The starting design is a helical minibinder of 63 residues that lies with its first two helices, and the loop between them, against a minor capsid protein from Bacillaceae. The target sequence may represent a single domain of that protein. Nothing here is measured: all structures and outcomes are computed predictions.

Target sequence: MIRSIPLSLLVHEVTYEEYLENERYGETYAQPVTIKKVRMEPVLSQQQRTSATVREQSMDRYILFFDMTHSEPKVQFKEKSKVTFNGQTYTVSKVSEVYAFSTIPHHIEVMLA

Starting design: SLLREVVEDVKDMYMSLGGLRPNMIRDYFKLKGYSRRFKEEVVELLREYNEEMGRIFREVILN

The two are predicted to dock like this:
Amino acid sequence: MIRSIPLSLLVHEVTYEEYLENERYGETYAQPVTIKKVRMEPVLSQQQRTSATVREQSMDRYILFFDMTHSEPKVQFKEKSKVTFNGQTYTVSKVSEVYAFSTIPHHIEVMLA
Amino acid sequence: SLLREVVEDVKDMYMSLGGLRPNMIRDYFKLKGYSRRFKEEVVELLREYNEEMGRIFREVILN
């Protein structure tokens, strides 16, 4: 009964370059893919929780929301990959699949540092 | 009804997106063009469902 993320909120496009690790070639990236109908959401409340406890090193600055219904193309996000949005490039630090009532994810949250 | 559908959209976003996401809620309503009276009714129903949701989202829904 949980609806997909409303399409009207999925107004962003990003460029995604999958991280490739290979013993022969070292660290490289796949050809860029433009992903459409996604949402880039800034991480807002970190400073209040403060932090003194976890000061961190991992400084996620955005969450990329990929909706399994609307976002395209379908991508298997991988840690260490690059996401470029509005001329700024971020690194994928964590990928979380969010399930509602199904074995198929409702959407995917990609933490970007 | 439209009122119920909008309230359910907000509740579903709250549940699936990990809590309070004011920017997404603001944009949802900014793009829809609803009257202030209608938005006030949405806020009232959200408050009955979750008081914090209604209080925080009142500002972003109405303004």

Helix 1 of the binder runs along the target's N-terminal segment. Binder E5, D9 and D12 gather around target R3, with D9 forming a salt bridge, while binder M13 and M15 rest on target P6 and I2, respectively. Binder S16 meets target H106, and binder L17 sits against target I5, F65 and H107. From the loop, binder R21 also reaches target F65. In helix 2, binder M24 touches target L9, R39 and E41, binder D27 pairs with target R39, and binder Y28 lies on target P6. Each mutant is made from, and compared with, the best design so far, called the parent.

Changing E to R at position 40 of the binder increases predicted affinity. The position is in helix 3, and neither side chain keeps a contact with the target. Elsewhere, binder M15 gains packing against target F101, and binder M24 loses its contact with target E41. The charge reversal may act indirectly, through overall electrostatics or the arrangement of the helices, but the contacts do not establish a cause. This mutant becomes the parent.

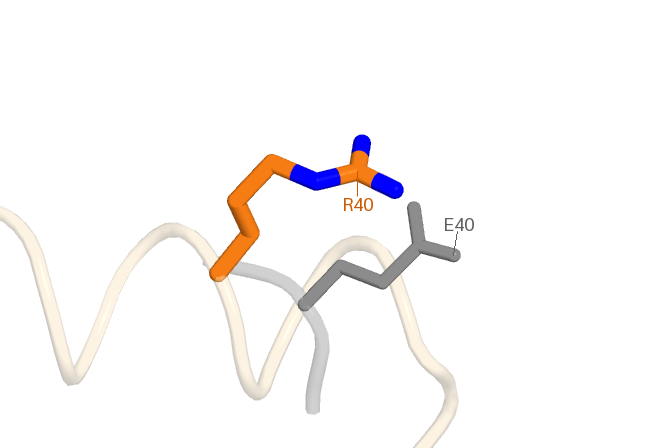
E to R at binder position 40, with the old side chain in gray and the new one in orange; target residues, blue in close-ups, are too distant to appear here. Here and below, any dashes link polar atoms that lie close in one sampled model; the discussion ignores those that don't recur across predictions.

With R to H at position 21, predicted affinity falls sharply. In the parent, this loop arginine lies against target F65 and forms a salt bridge with target E109. The mutant cannot be placed on the target with confidence, so its contacts are unknown. Histidine is shorter and mostly uncharged at neutral pH, and probably cannot replace a side chain that both packs on a ring and reaches a carboxylate. Binder R21 is kept.

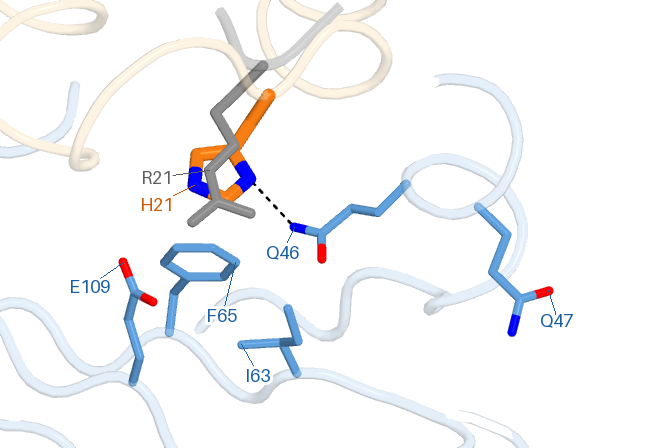
R to H at binder position 21, with target Q46, Q47, I63, F65 and E109.

The edit D to T at position 12 weakens the modelled interaction. The helix 1 aspartate touches target I2 and R3 and hydrogen-bonds to the R3 backbone. Threonine preserves the contacts with R3 but not with I2. Binder L17 also comes away from target F65, although binder N23 gains a hydrogen bond to target E41. The lost packing, and the removal of a negative charge beside an arginine, are plausible causes. The parent is unchanged.

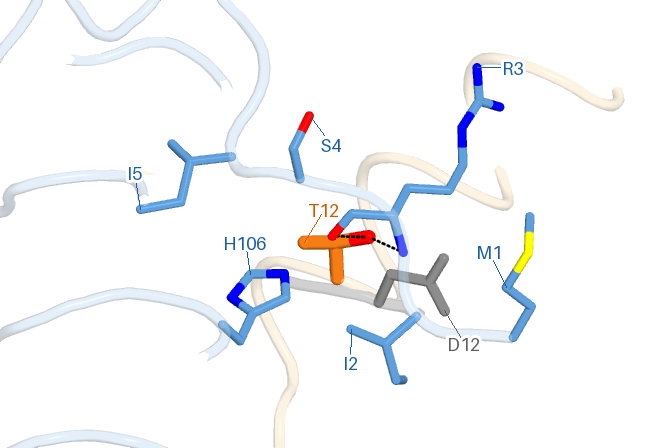
D to T at binder position 12, with target I2, R3, I5 and H106 among the residues shown.

L to S at position 17 is strongly disfavored by the calculation. The parent's leucine projects from helix 1 onto target F65 and H107, whereas the serine mutant has no reliable placement. A small polar side chain would leave these rings poorly covered, which suggests that hydrophobic bulk here helps to anchor the binder. The edit is discarded.

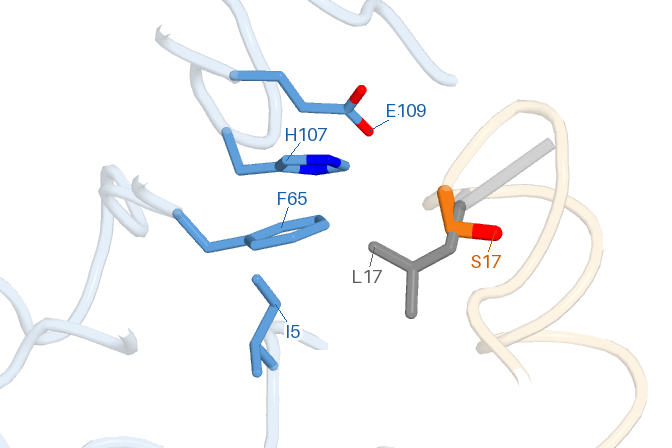
L to S at binder position 17, beside target I5, F65, H107 and E109.

Changing P to Y at position 22 greatly decreases predicted affinity. The proline, at the beginning of helix 2, has no persistent contact with the target, and the mutant's binding mode is uncertain, so contacts do not explain the result. Proline may set the backbone geometry where the loop enters the helix, or the large tyrosine ring may be hard to accommodate. Binder P22 stays.

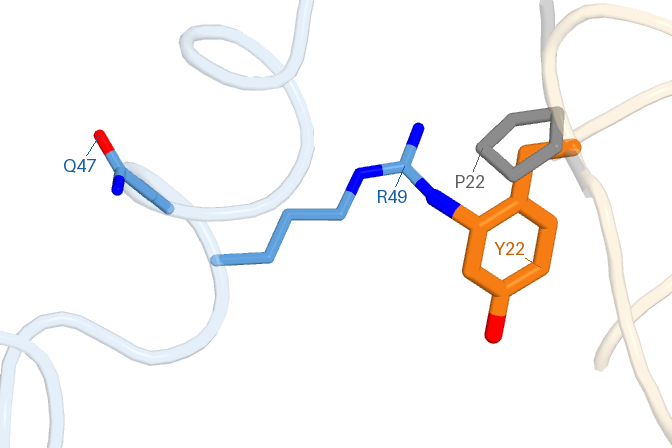
P to Y at binder position 22, with target Q47 and R49.

After D to Y at position 27, the modelled interaction gets much weaker. The aspartate links helix 2 to target R39 through a salt bridge, and with tyrosine the calculation finds no convincing arrangement of the complex. The edit removes a complementary charge and adds a bulky ring, and either change could be responsible. The parent retains D27.

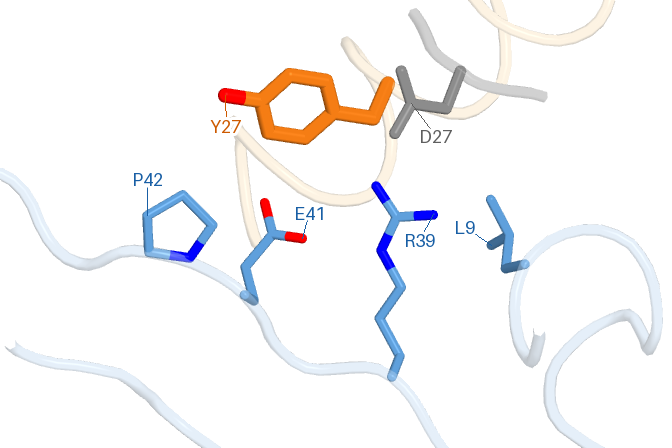
D to Y at binder position 27, near target L9, R39, E41 and P42.

For D to L at position 12, predicted affinity falls steeply. The aspartate's contacts with target I2 and R3 cannot be compared with those of leucine, because the mutant is not docked with confidence. Leucine has neither a charge nor a side-chain group that can hydrogen-bond. It fares worse than threonine does in the same parent, consistent with a need for a polar group near the backbone of target R3. The edit is not adopted.

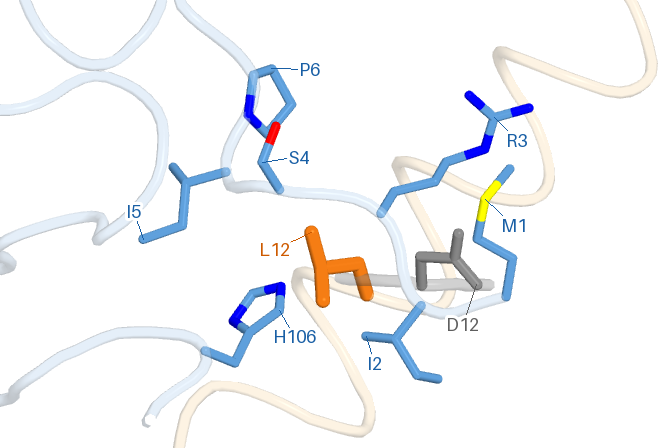
D to L at binder position 12, with target M1 through P6 and H106.

S to A at position 16 is favored by the calculation. Both side chains rest against target H106, and no contacts change elsewhere. The advantage may come from alanine's greater tendency to form a helix, or from removing a hydroxyl that is costly to shield from water. The edit is carried forward, giving a parent with A16 and R40.

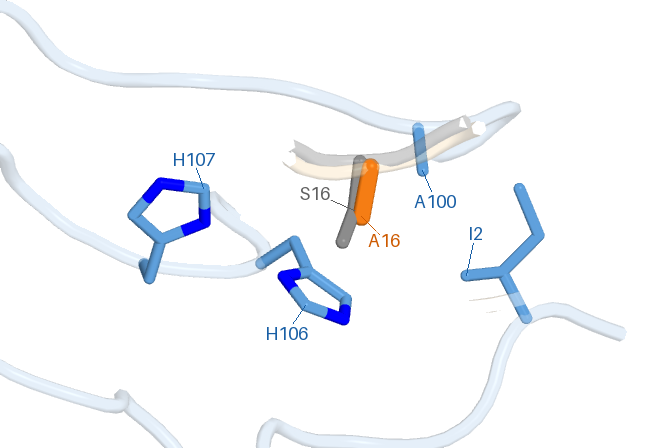
S to A at binder position 16, with target I2, A100, H106 and H107.

In this parent, D to T at position 12 greatly decreases predicted affinity. The aspartate now forms a salt bridge with target R3, in addition to its earlier contacts. Threonine still touches R3 and bonds to its backbone, but loses the salt bridge and the contact with target I2. New packing of binder E8 on target R3 and binder D9 on target P6 apparently does not compensate. The penalty may be larger than before because there is now an ion pair to lose. Binder D12 is kept.

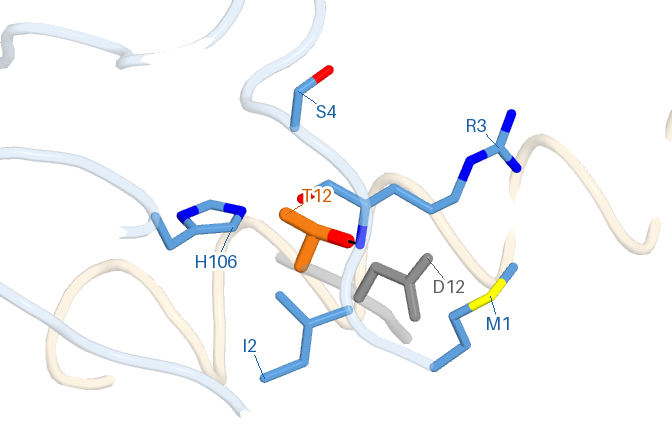
D to T at binder position 12, alongside target M1, I2, R3, S4 and H106.

With L to N at position 31, predicted affinity rises. The leucine, in the loop after helix 2, touches target S8, while the asparagine makes no lasting contact. Along helix 1, binder E8 gains packing on target R3 and binder D9 on target P6. The leucine contact thus appears dispensable, and a polar residue may suit this loop or let helix 1 settle more closely. N31 joins the parent.

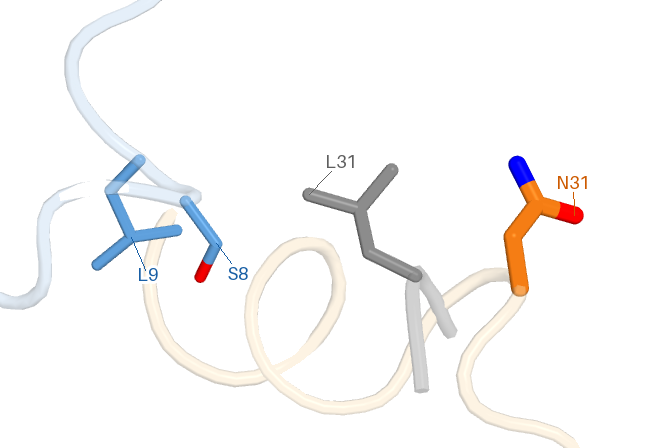
L to N at binder position 31, with target S8 and L9.

The edit A to L at position 16 makes the modelled interaction much weaker. Leucine keeps alanine's contact with target H106 and also reaches target I2. However, binder E5 loses its salt bridge to target R3, and binder E8 and D12 no longer pack against that arginine. The larger side chain probably shifts helix 1 relative to the target's N-terminal segment, gaining a local contact at the expense of more valuable ones. The parent keeps A16.

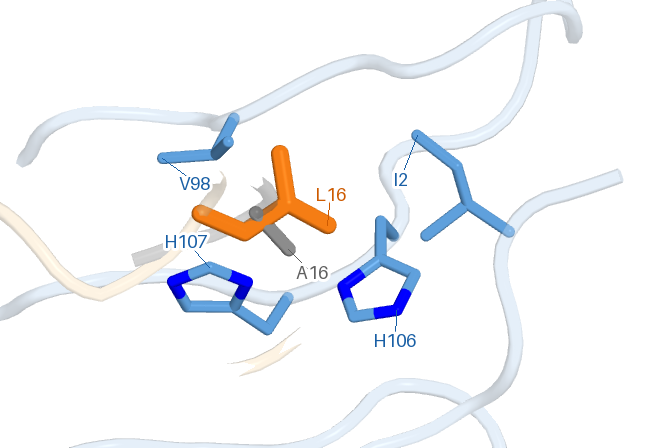
A to L at binder position 16, with target I2, V98, H106 and H107.

Changing L to F at position 17 strengthens the modelled interaction. Phenylalanine has the same partners as leucine: target I5, F65 and H107. Salt bridges appear between binder D12 and target R3 and between binder R21 and target E41, and binder Y28 reaches target L9, while binder E8 loses its contact with target R3. An aromatic ring plausibly covers this ring-rich patch more fully, an interpretation that also fits the poor result with serine. F17 is carried forward.

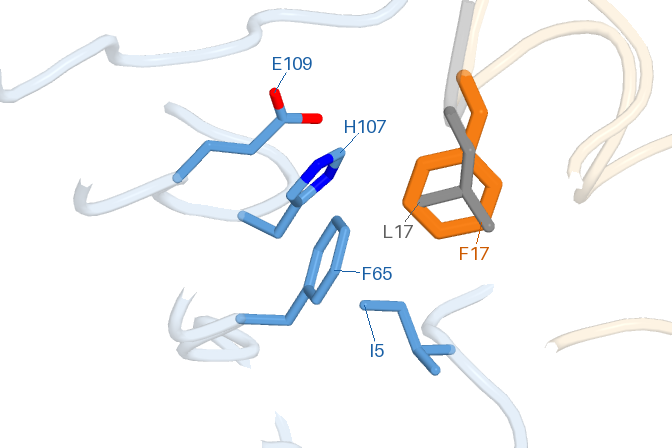
L to F at binder position 17, beside target I5, F65, H107 and E109.

N to R at position 23 leaves predicted affinity about the same. The helix 2 asparagine only grazes target R39, E41 and L44. Arginine packs against target E41 and P42 and forms a salt bridge with E41, but it also brings a positive charge close to target R39, and binder R21 loses its own bridge to target E41. The gains and costs seem to cancel, and the parent is retained.

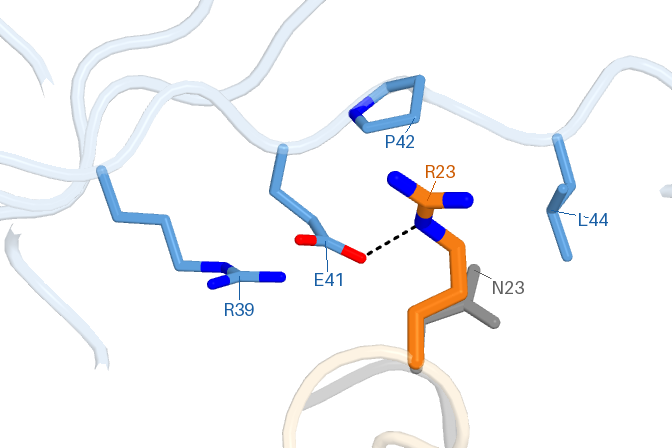
N to R at binder position 23, with target R39, E41, P42 and L44.

Applied to the parent carrying F17, D to T at position 12 is strongly disfavored by the calculation. Threonine still touches target R3, but the salt bridge, the backbone hydrogen bond and the contact with target I2 are all gone. Binder E5 also loses its hydrogen bond to target R3, binder F17 leaves target H107, and binder R21 leaves target F65. Binder E8, M13 and A16 gain packing on target R3, L9 and I5, respectively, which suggests a shift into a less favorable fit. Binder D12 stays.

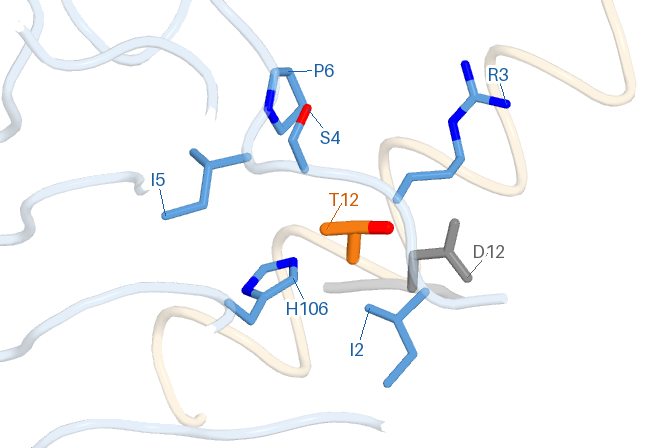
D to T at binder position 12, with target I2 through P6 and H106.

With A to L at position 16 in the same parent, predicted affinity falls sharply. The alanine lies in light contact with target I2, V98, H106 and H107, and the leucine mutant yields no dependable model of the complex. Taken with the earlier leucine result, this suggests that the space around alanine is too tight for a large branched side chain. The edit is dropped.

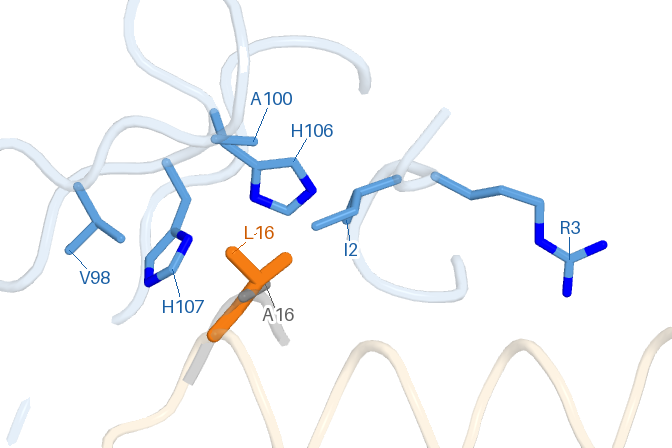
A to L at binder position 16, amid target I2, R3, V98, A100, H106 and H107.

The edit L to H at position 20 decreases predicted affinity. Neither residue at this loop position holds a contact with the target. The neighboring binder R21, however, switches its salt bridge from target E41 to target E109, and binder D27 comes close to the like charge of target E41. An altered loop conformation may be responsible, although the evidence is indirect. Binder L20 is kept.

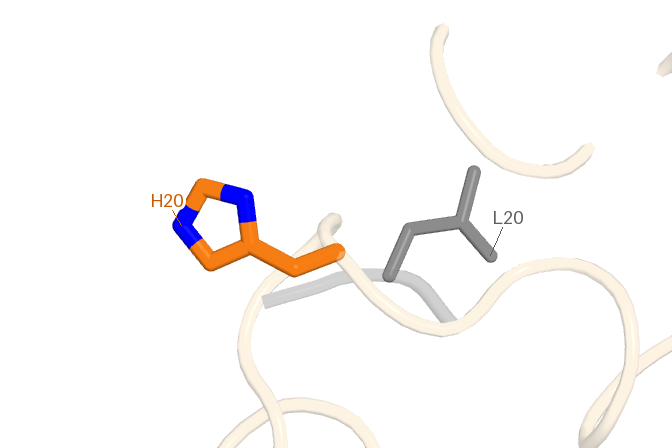
L to H at binder position 20, with the old binder superimposed on the new pose and no target residue near enough to be drawn.

The best design overall combines S to A at position 16, L to F at position 17, L to N at position 31 and E to R at position 40. The calculation strongly favors it over the starting design, and its interface is predicted with confidence.

Final design: SLLREVVEDVKDMYMAFGGLRPNMIRDYFKNKGYSRRFKREVVELLREYNEEMGRIFREVILN

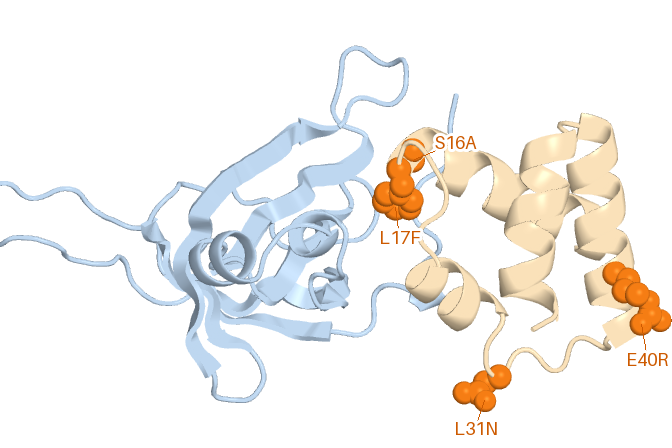
The final complex, with the target in pale blue, the binder in pale orange and the side chains that differ from the starting design as orange spheres.

Against this target, the predictions favor an acidic face on helix 1, where binder E5, D9 and D12 all form salt bridges with target R3. Aspartate is preferred to both threonine and leucine at position 12, where it also bonds to the target backbone. Further along, binder position 16 is best kept small, with alanine beside target H106, and position 17 large and hydrophobic, with phenylalanine on target I5, F65 and H107. Complementary charges are favored at binder R21, which lies on target F65 and pairs with target E41, and at binder D27, opposite target R39. Binder M13, M15, M24 and Y28 add hydrophobic packing over target I2, P6, L9, F65 and F101, although no mutant tests them.

Outside the direct contacts, the predictions favor retaining binder L20 and P22 and using N31 and R40. They argue against removing the charges at binder positions 12, 21 and 27, adding bulk at position 16, or placing a small polar residue at position 17. Extra contacts bring no predicted gain at positions 16 and 23, where they come at the cost of an existing salt bridge.